# Designing a minibinder for a DMP19 domain protein

The target is the DNA mimic protein DMP19 C-terminal domain-containing protein from *Chlorogloea* sp. CCALA 695.

Target sequence: MTTWQTLAEQANDKWYNGSLKNKRYTKFIKALPKIEKEAVVLKDLLCLVTNGGFWQWIVNGYCVSIAEVIEVLKQIRKPASIKLLLMLVQIEPYLRKNSEKGDGFEKLVVAAIVDENNPFWDRLDRFSYQFHEFREVWEQEVEAYLATQI

Starting binder: MSEEEAKEKLRKLRERLFDVGLDQKKIASIGLEVTDVLYAAGDISEEKAKDLKDFFRLMKVLKSSTPEKAVKRSKQLKSFVYYLIQGFLYYR

The two are predicted to dock like this:
């Protein structure tokens, strides 16, 4: 079992079975030690993007961790992590701008489904395809990073 | 409606959600049922329930300009209904 998987499982056990049970995701990740927080936000990104693209990571609400993901990718500083970072710095302003109006994330998602010509979602599809091309290398970068942090 | 009764109904709706494929009208109908369960369980306000039902009613009739866009919209709609279900099952 990888260091990444071990750390993510330790964090998720606290959330599903332990002291952080019934916390909203944002409260959950804020309560974690740094290395567990890094492991879980990256694992959630990996799982959701590989299952349904960046759209699914956003629509399922895990994108509230985007600032944390950006920070850890900056610390990794390896080629695949930089490629992912460059995608996320294009996504983050859009999410922040649209959530700051007090309408919440769900209204952003609803509006995007109604508007079939939203170029932002077309961009997410392209990013999801590109992520697939470097995903395995990125996973190796994350594992190497986390192994140095224990 | 009890929390456990609502969870069981939502698990069944989740199964149906994956069984209907990319049929936009059927996905929207499941969204309406999910909304009713969430409201009956006290998870969402009357105002939010109305807004969601208005959205899903629109999705039953809203047409896409191309088949490719129709597929994309149906996938997005399915993902959103799944989000509403999982929000109750895991984020309470």
């Amino acid at each position: 079992m990888t260091t990444w998987q071990t750390l993510a499982e330790q964090a998720n056990d606290k959330w599903y079975n332990g002291s952080l049970k019934n916390k909203r995701y944002t409260k959950f990740i804020k309560a974690l030690p740094k290395i567990e927080k890094e492991a879980v936000v990256l694992k959630d990104l990996l799982c959701l993007v590989t299952n349904g693209g960046f759209w699914q990571w956003i629509v399922n609400g895990y994108c509230v961790s985007i600032a944390e993901v950006i920070e850890v990718l900056k610390q990794i500083r390896k080629p695949a992590s930089i490629k992912l970072l460059l995608m996320l710095v294009q996504i983050e302003p859009y999410l922040r701008k649209n959530s700051e109006k007090g309408d919440g994330f769900e209204k952003l998602v609803v509006a995007a489904i109604v508007d079939e010509n939203n170029p932002f979602w077309d961009r997410l599809d392209r990013f999801s395809y590109q992520f697939h091309e470097f995903r395995e290398v990125w996973e190796q970068e994350v594992e190497a990073y986390l192994a140095t942090q224990i | 409606m009890s929390e456990e009764e609502a969870k069981e109904k939502l698990r069944k709706l989740r199964e149906r959600l994956f069984d209907v494929g990319l049929d936009q009208k059927k996905i929207a109908s499941i969204g309406l049922e999910v909304t009713d369960v969430l409201y009956a369980a006290g998870d969402i306000s009357e105002e939010k329930a109305k807004d969601l039902k208005d959205f899903f009613r629109l999705m039953k009739v809203l047409k896409s300009s191309t088949p490719e866009k129709a597929v994309k919209r149906s996938k997005q709609l399915k993902s959103f209904v799944y989000y509403l279900i999982q929000g109750f099952l895991y984020y309470r």

Every structure here, and every gain, loss or tie in binding, is computed rather than measured.

## Lys69His, Lys72Ser, Arg73Tyr, Tyr83Ser

Problem: In the starting binder, Lys69 touches target Glu116 and Asn117, Lys72 pairs with target Asp122 and Asp125, Arg73 hydrogen-bonds to the target backbone at Ile113 and Val114, and Tyr83 meets target Val59, Asn60 and Glu106. What does swapping all four do?

Solution: The variant is a far poorer predicted binder, with no reliable bound position. Removing positive charges beside an acidic surface probably contributes. The starting design remains the current lead.

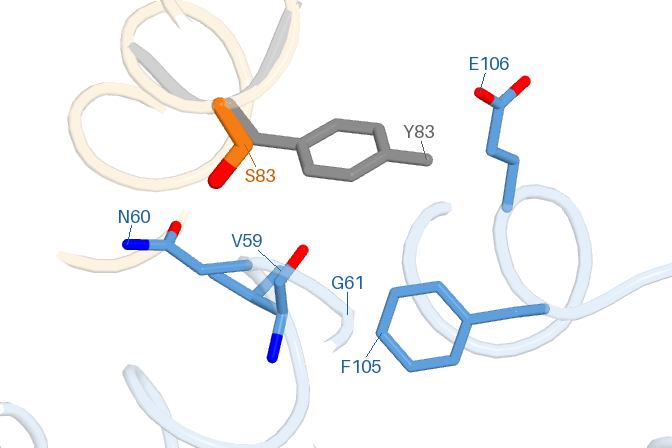
Tyr83Ser overlaid on the earlier pose, with the old side chain gray, the new orange, and target Val59, Asn60, Gly61, Phe105 and Glu106 blue. The close-ups each come from a single predicted structure, whose polar contacts are dashed; the description keeps to bonds found in a majority of the models.

## Lys69Glu, Leu77Gln, Arg92Met

Problem: Lys69 rests against target Glu116, while Leu77 and Arg92 graze target Ile113 and Asn22, respectively. How do these replacements fare?

Solution: They give a much poorer predicted binder whose placement is uncertain. Glu69 may repel target Glu116, though its effect is not isolated.

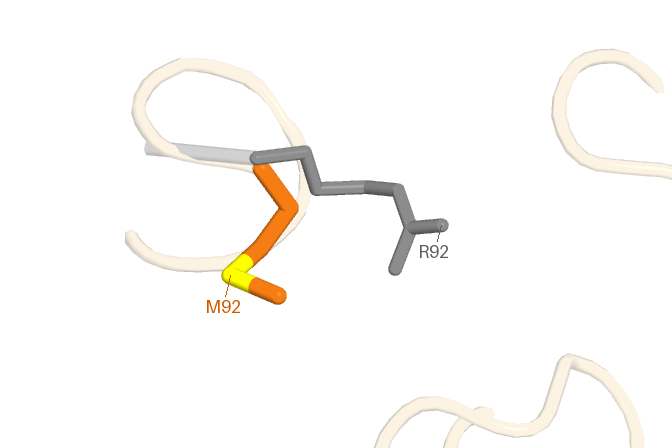
Arg92Met overlaid on the earlier pose, with no target residue near enough to draw.

## Lys48Asn, Phe55Leu, Arg92Gln

Problem: On binder helix 3, Lys48 forms a salt bridge with target Glu106, and Phe55 covers target Val110, Ile113 and Val114. Arg92 brushes target Asn22. Do smaller side chains suit?

Solution: This is a far poorer predicted binder. The salt bridge disappears, Leu55 reaches only Val110, and Gln92 has no lasting contact. Binder Tyr83 also loses its hydrogen bond to Glu106. Both charge pairing and hydrophobic coverage likely matter.

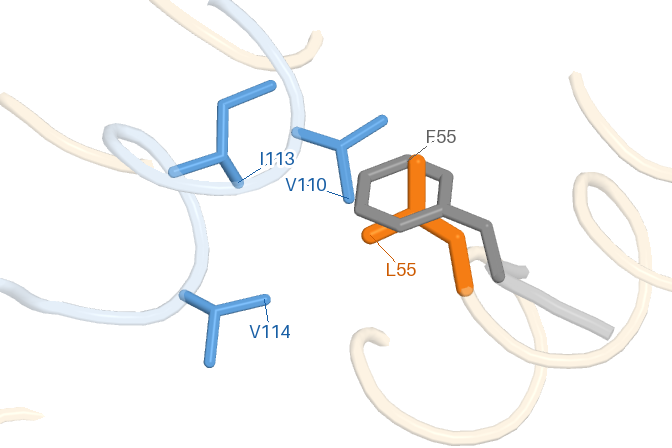
Phe55Leu beside target Val110, Ile113 and Val114.

## Lys72Arg, Arg73Tyr, Tyr91Arg

Problem: Lys72 pairs with the target's aspartates, Arg73 bonds to its backbone, and Tyr91 meets its Trp15 and Tyr62. What follows from redistributing charges and rings?

Solution: A much poorer predicted binder results, without a dependable docking position. Arg72 keeps its charge, so the other swaps seem likelier causes.

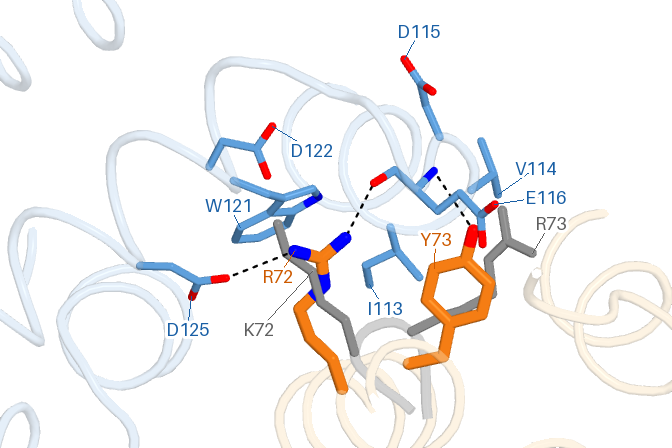
Lys72Arg and Arg73Tyr near target Ile113, Val114, Glu116, Asp122 and Asp125.

## Met59Tyr, Phe80Leu, Arg92Phe

Problem: Met59 skims target Ile113 and Val114, Phe80 sits on target Val109, Val110 and Ile113, and Arg92 grazes target Asn22. What happens when the aromatic groups move?

Solution: The variant is a far poorer predicted binder and cannot be placed confidently. Leucine may be too small to replace Phe80 on that hydrophobic patch.

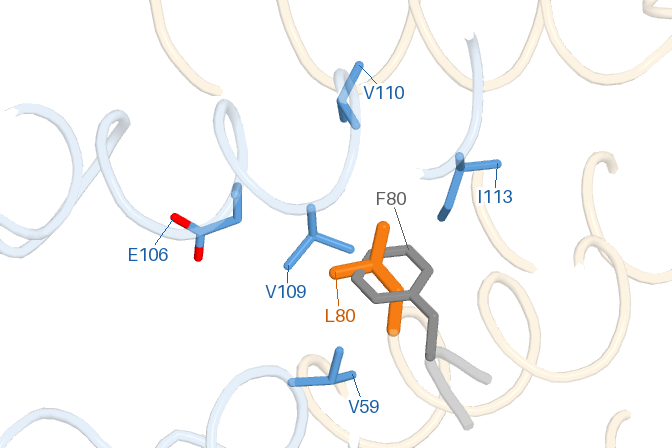
Phe80Leu facing target Val109, Val110 and Ile113.

## Lys48Arg, Leu77Tyr, Tyr90Met

Problem: Lys48 pairs with target Glu106, Leu77 brushes target Ile113, and Tyr90 has no regular target partner. How does this trio do?

Solution: It makes a much poorer predicted binder, with no trustworthy pose to explain why. Crowding by the bulkier Tyr77 is one possibility.

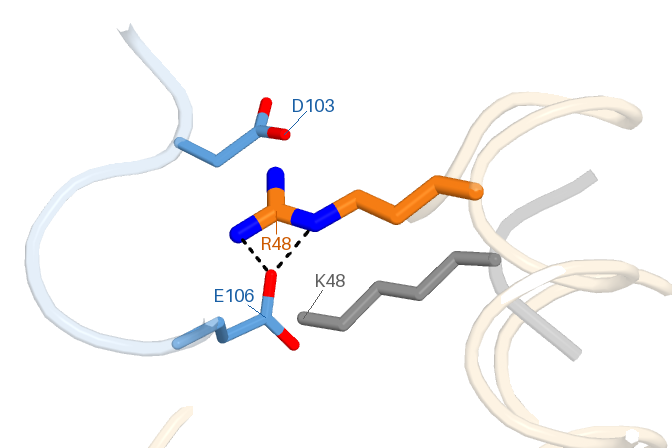
Lys48Arg near target Asp103 and Glu106.

## Leu62Met, Lys69Asn, Phe80Tyr

Problem: Loop residue Leu62 touches target Val114, Lys69 bonds to target Asn117, and Phe80 covers the hydrophobic patch. What do these swaps change?

Solution: The result is a poorer predicted binder. Met62 keeps its contact, but Asn69 loses the hydrogen bond and Tyr80 leaves target Ile113. Tyrosine's hydroxyl may sit awkwardly on this oily surface.

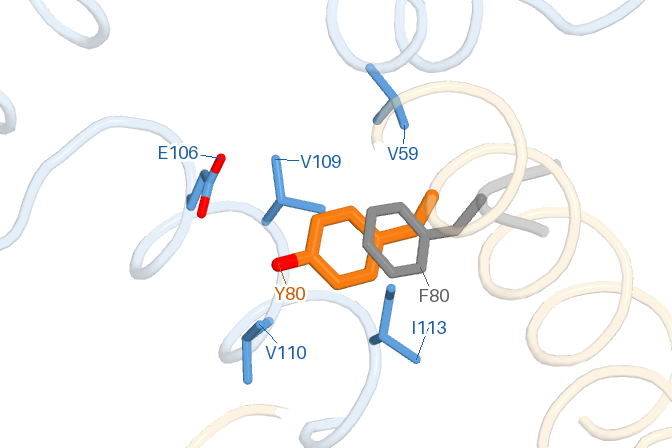
Phe80Tyr beside target Val109, Val110 and Ile113.

## Met59Phe, Tyr91Lys

Problem: Met59 lightly touches target Ile113 and Val114, while Tyr91 leans on target Trp15 and bonds to target Tyr62. What if one position gains a ring and the other loses one?

Solution: A far poorer predicted binder emerges, although Phe59 now presses against both residues. Lys91 lies against target Arg24 instead, so losing the tyrosine's contacts may outweigh the added packing.

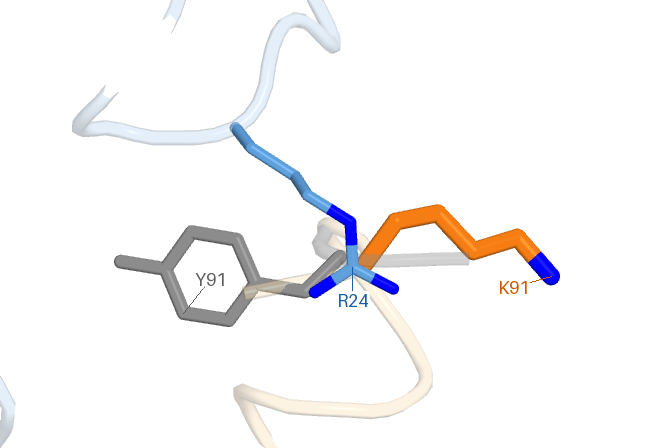
Tyr91Lys near target Arg24, with the old binder overlaid on the new pose.

## Lys69Arg, Gln76Arg

Problem: On binder helix 4, Lys69 contacts target Glu116 and Asn117, and Gln76 contacts target Trp55 and Ile113. What do arginines bring?

Solution: The variant is a comparable predicted binder and is not kept. Arg76 gains a salt bridge to target Asp125 but leaves Ile113, while Arg69 lacks the Asn117 bond. Gains and losses may cancel.

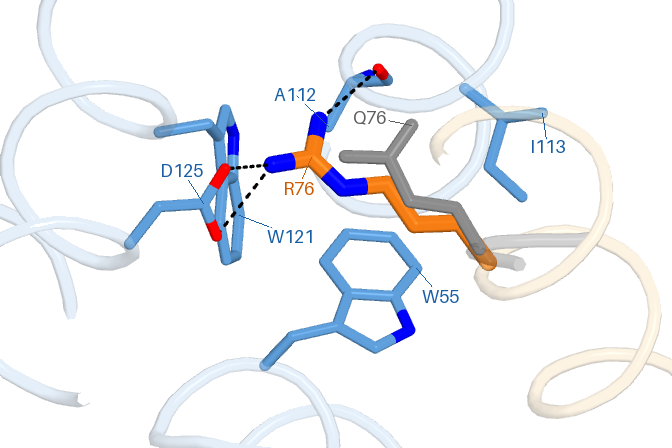
Gln76Arg near target Trp55, Ile113 and Asp125.

## Arg11Phe, Lys69Arg, Gln76Arg, Ser79Val

Problem: Arg11 has no steady target partner, and Ser79 only skims target Trp55, Gln56, Val59 and Asn60. What if both change alongside the same arginine swaps?

Solution: This better predicted binder becomes the current lead. Val79 nestles against Trp55, Gln56 and Val59. Arg69 pairs with target Asp122, and Arg76 with target Asp125 while also holding Trp55. Valine's nonpolar branches may help seat the arginines, though Phe11 could contribute indirectly.

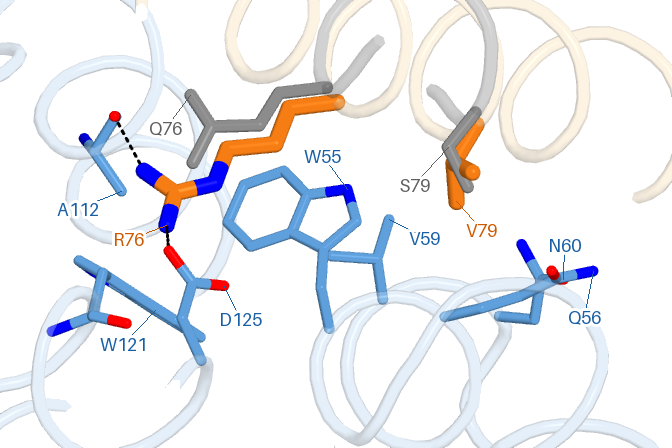
Gln76Arg and Ser79Val with target Trp55, Gln56, Val59 and Asp125.

## Phe18His, Met59Leu, Gly87Lys

Problem: Phe18 and Gly87 make no lasting target contact, and Met59 grazes target Ile113 and Val114. How does the current lead respond?

Solution: It becomes a better predicted binder, and all three swaps carry forward. Leu59 settles onto Ile113 and Lys87 just reaches target Glu106, which binder Tyr83 releases. Closer packing and favorable charge are plausible reasons.

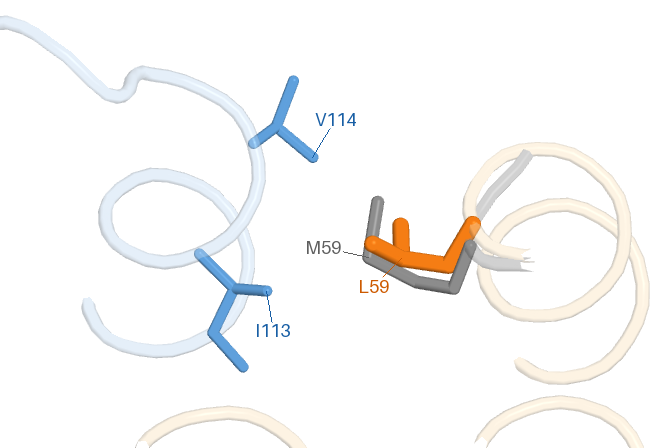
Met59Leu beside target Ile113 and Val114.

## Phe55Val, Ser65Ala, Arg73Lys

Problem: Phe55 covers the hydrophobic patch, Ser65 bonds to target Glu116, and Arg73 now holds both Glu116 and the target backbone. What does trimming them do?

Solution: It yields a far poorer predicted binder. Val55 touches only target Val110, Ala65 keeps just its backbone bond, and Lys73 retains only the salt bridge. Lysine seems unable to reproduce the hydrogen bonding of arginine's forked tip.

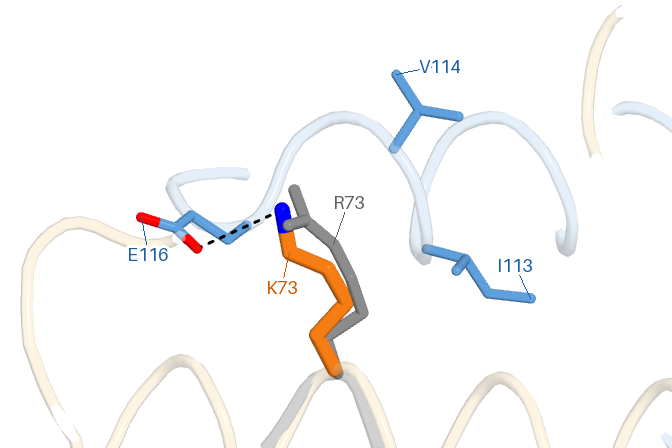
Arg73Lys near target Ile113, Val114 and Glu116.

## Lys63Pro, Gln86Asn

Problem: Neither Lys63, in a binder loop, nor Gln86, on helix 4, consistently touches the target. Does swapping them matter?

Solution: The variant is a better predicted binder and takes over as the current lead. Neither new residue engages the target, but binder Tyr83 regains target Glu106. Proline may stiffen the loop, though the contacts leave the cause unclear.

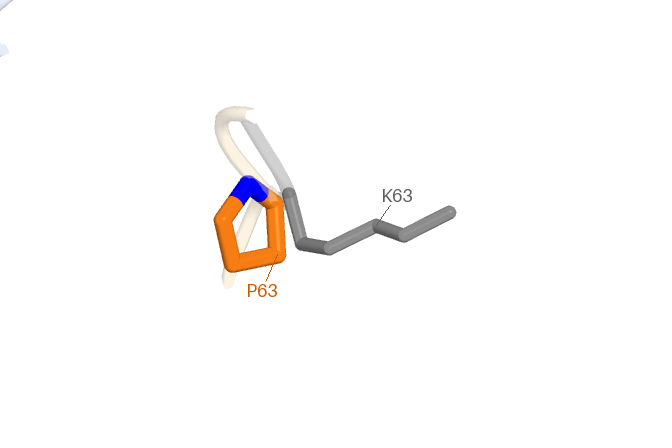
Lys63Pro, with no target residue close enough to show.

## Leu58Ile, Ser64Ile, Arg69Ala, Leu77Phe

Problem: Leu58 and Leu77 rest on target Val114 and Ile113, respectively. Ser64 and Arg69 bond to target Glu116, and Arg69 also pairs with target Asp122. Does a more hydrophobic face suit?

Solution: This is a much poorer predicted binder, lacking a reliable pose. Depriving the target's acidic residues of polar partners is a likely cost.

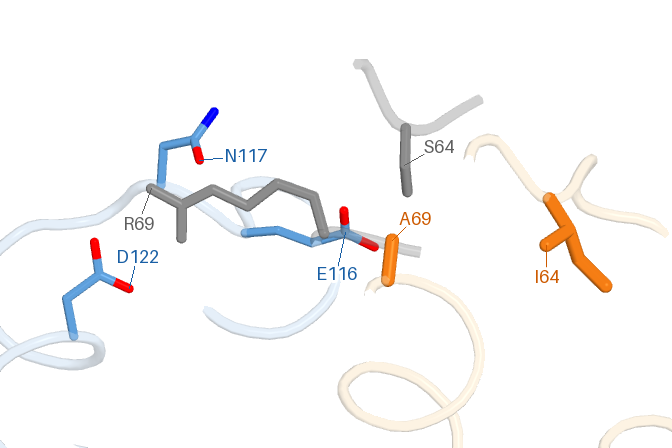
Arg69Ala and Ser64Ile near target Glu116, Asn117 and Asp122.

## Arg76Gln, Val79Ser

Problem: Arg76 holds target Trp55 and Asp125, and Val79 covers target Trp55, Gln56 and Val59. What if both revert?

Solution: Reverting gives a far poorer predicted binder. The salt bridge goes, Ser79 touches only Trp55, and binder Leu77 leaves target Ile113. This supports the pair's importance without separating their roles.

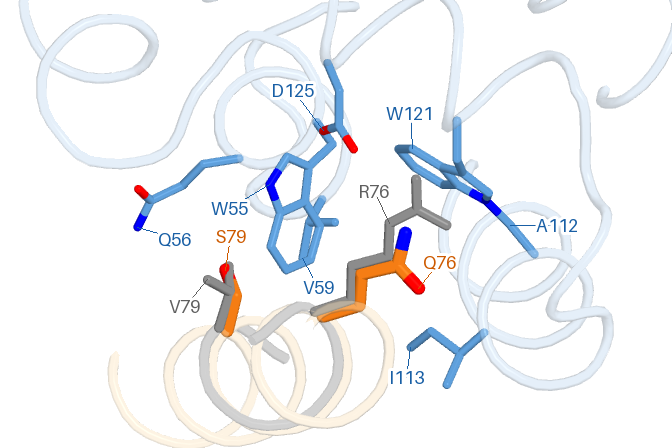
Arg76Gln and Val79Ser with target Trp55, Gln56, Val59 and Asp125.

## Leu58Val, Tyr83Asn

Problem: Leu58 touches target Val114, and Tyr83 meets target Val59, Asn60 and Glu106. How do shorter residues fare?

Solution: The variant is about as good a predicted binder, so the current lead stays. Contacts from these positions to Val114 and Glu106 vanish, but Asn83 bonds to Val59's backbone, perhaps compensating.

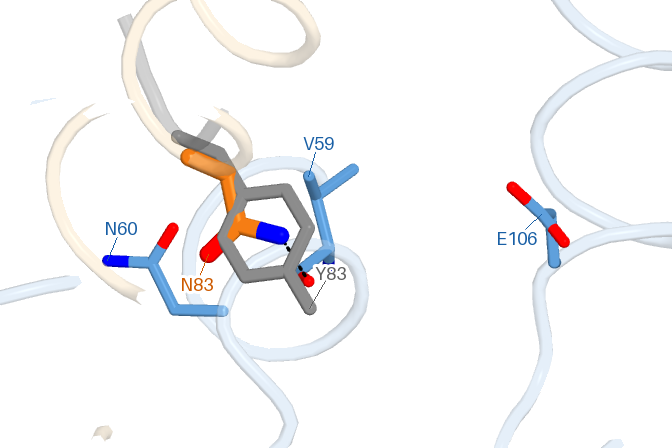
Tyr83Asn beside target Val59, Asn60 and Glu106.

## Leu58Phe, Arg69Tyr, Val79Tyr

Problem: Leu58 meets target Val114, Arg69 pairs with target Asp122, and Val79 sits against target Trp55, Gln56 and Val59. What do three aromatic rings offer?

Solution: They produce a far poorer predicted binder. Phe58 keeps its contact, but Tyr69 loses the salt bridge and Tyr79 trades Val59 for target Gly52. Binder Arg76 loses its backbone bond to Trp55, possibly through crowding.

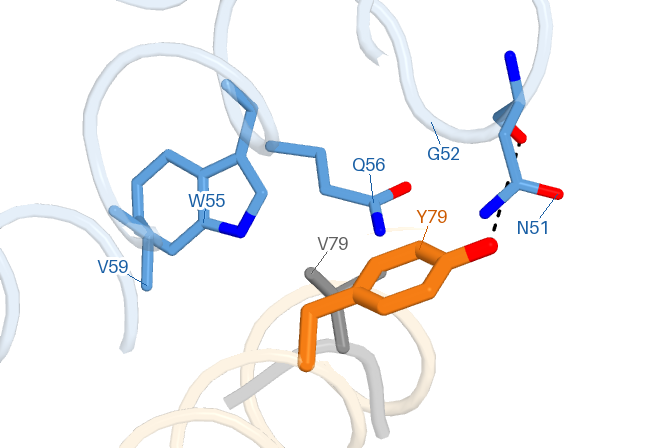
Val79Tyr near target Gly52, Trp55, Gln56 and Val59.

## Ser65Val, Arg69Lys, Arg73Tyr, Tyr83Ala

Problem: Ser65, Arg69 and Arg73 all engage target Glu116, while Tyr83 spans target Val59, Asn60 and Glu106. What happens when they change together?

Solution: A much poorer predicted binder results, with no convincing bound arrangement. Disrupting the polar network around Glu116 probably contributes.

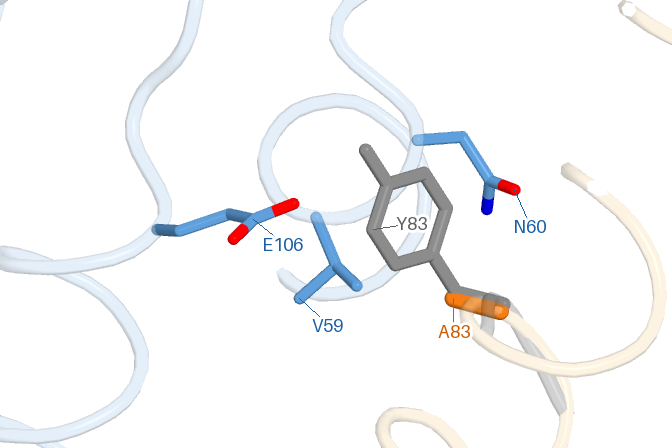
Tyr83Ala overlaid on the earlier pose, near target Val59, Asn60 and Glu106.

## The resulting design

The best design carries Arg11Phe, Phe18His, Met59Leu, Lys63Pro, Lys69Arg, Gln76Arg, Ser79Val, Gln86Asn and Gly87Lys. It is a far better predicted binder than the start, with a confidently modelled interface.

Final sequence: MSEEEAKEKLFKLRERLHDVGLDQKKIASIGLEVTDVLYAAGDISEEKAKDLKDFFRLLKVLPSSTPERAVKRSKRLKVFVYYLINKFLYYR

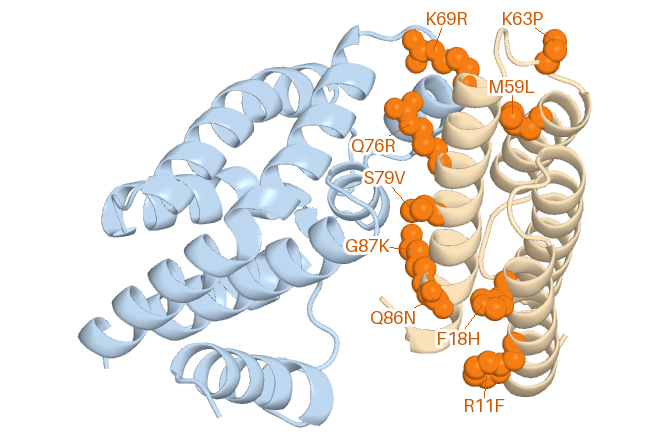
The final complex, with the target pale blue, the binder pale orange and changed side chains as orange spheres.

## What this target wants

The predictions favor a hydrophobic center on binder helices 3 and 4. Phe55 and Phe80, supported by leucines at 59, 62 and 77, cover target Val109, Val110, Ile113 and Val114. Beside them, compact Val79 and long, charged Arg76 share target Trp55.

Around that center, they favor positive charges and hydrogen-bond donors: Lys48 and Lys87 for target Glu106; Arg69, Lys72 and Arg76 for target Asp122 and Asp125; and Ser64, Ser65 and Arg73 for target Glu116. Binder Leu58 and Tyr83 appear more negotiable.

Because swaps come in groups, the warnings are inferences: avoid shrinking the central phenylalanines, replacing Arg73 or Tyr91, removing positive charge near the target's acidic residues, or placing bulky rings at binder positions 77 and 79.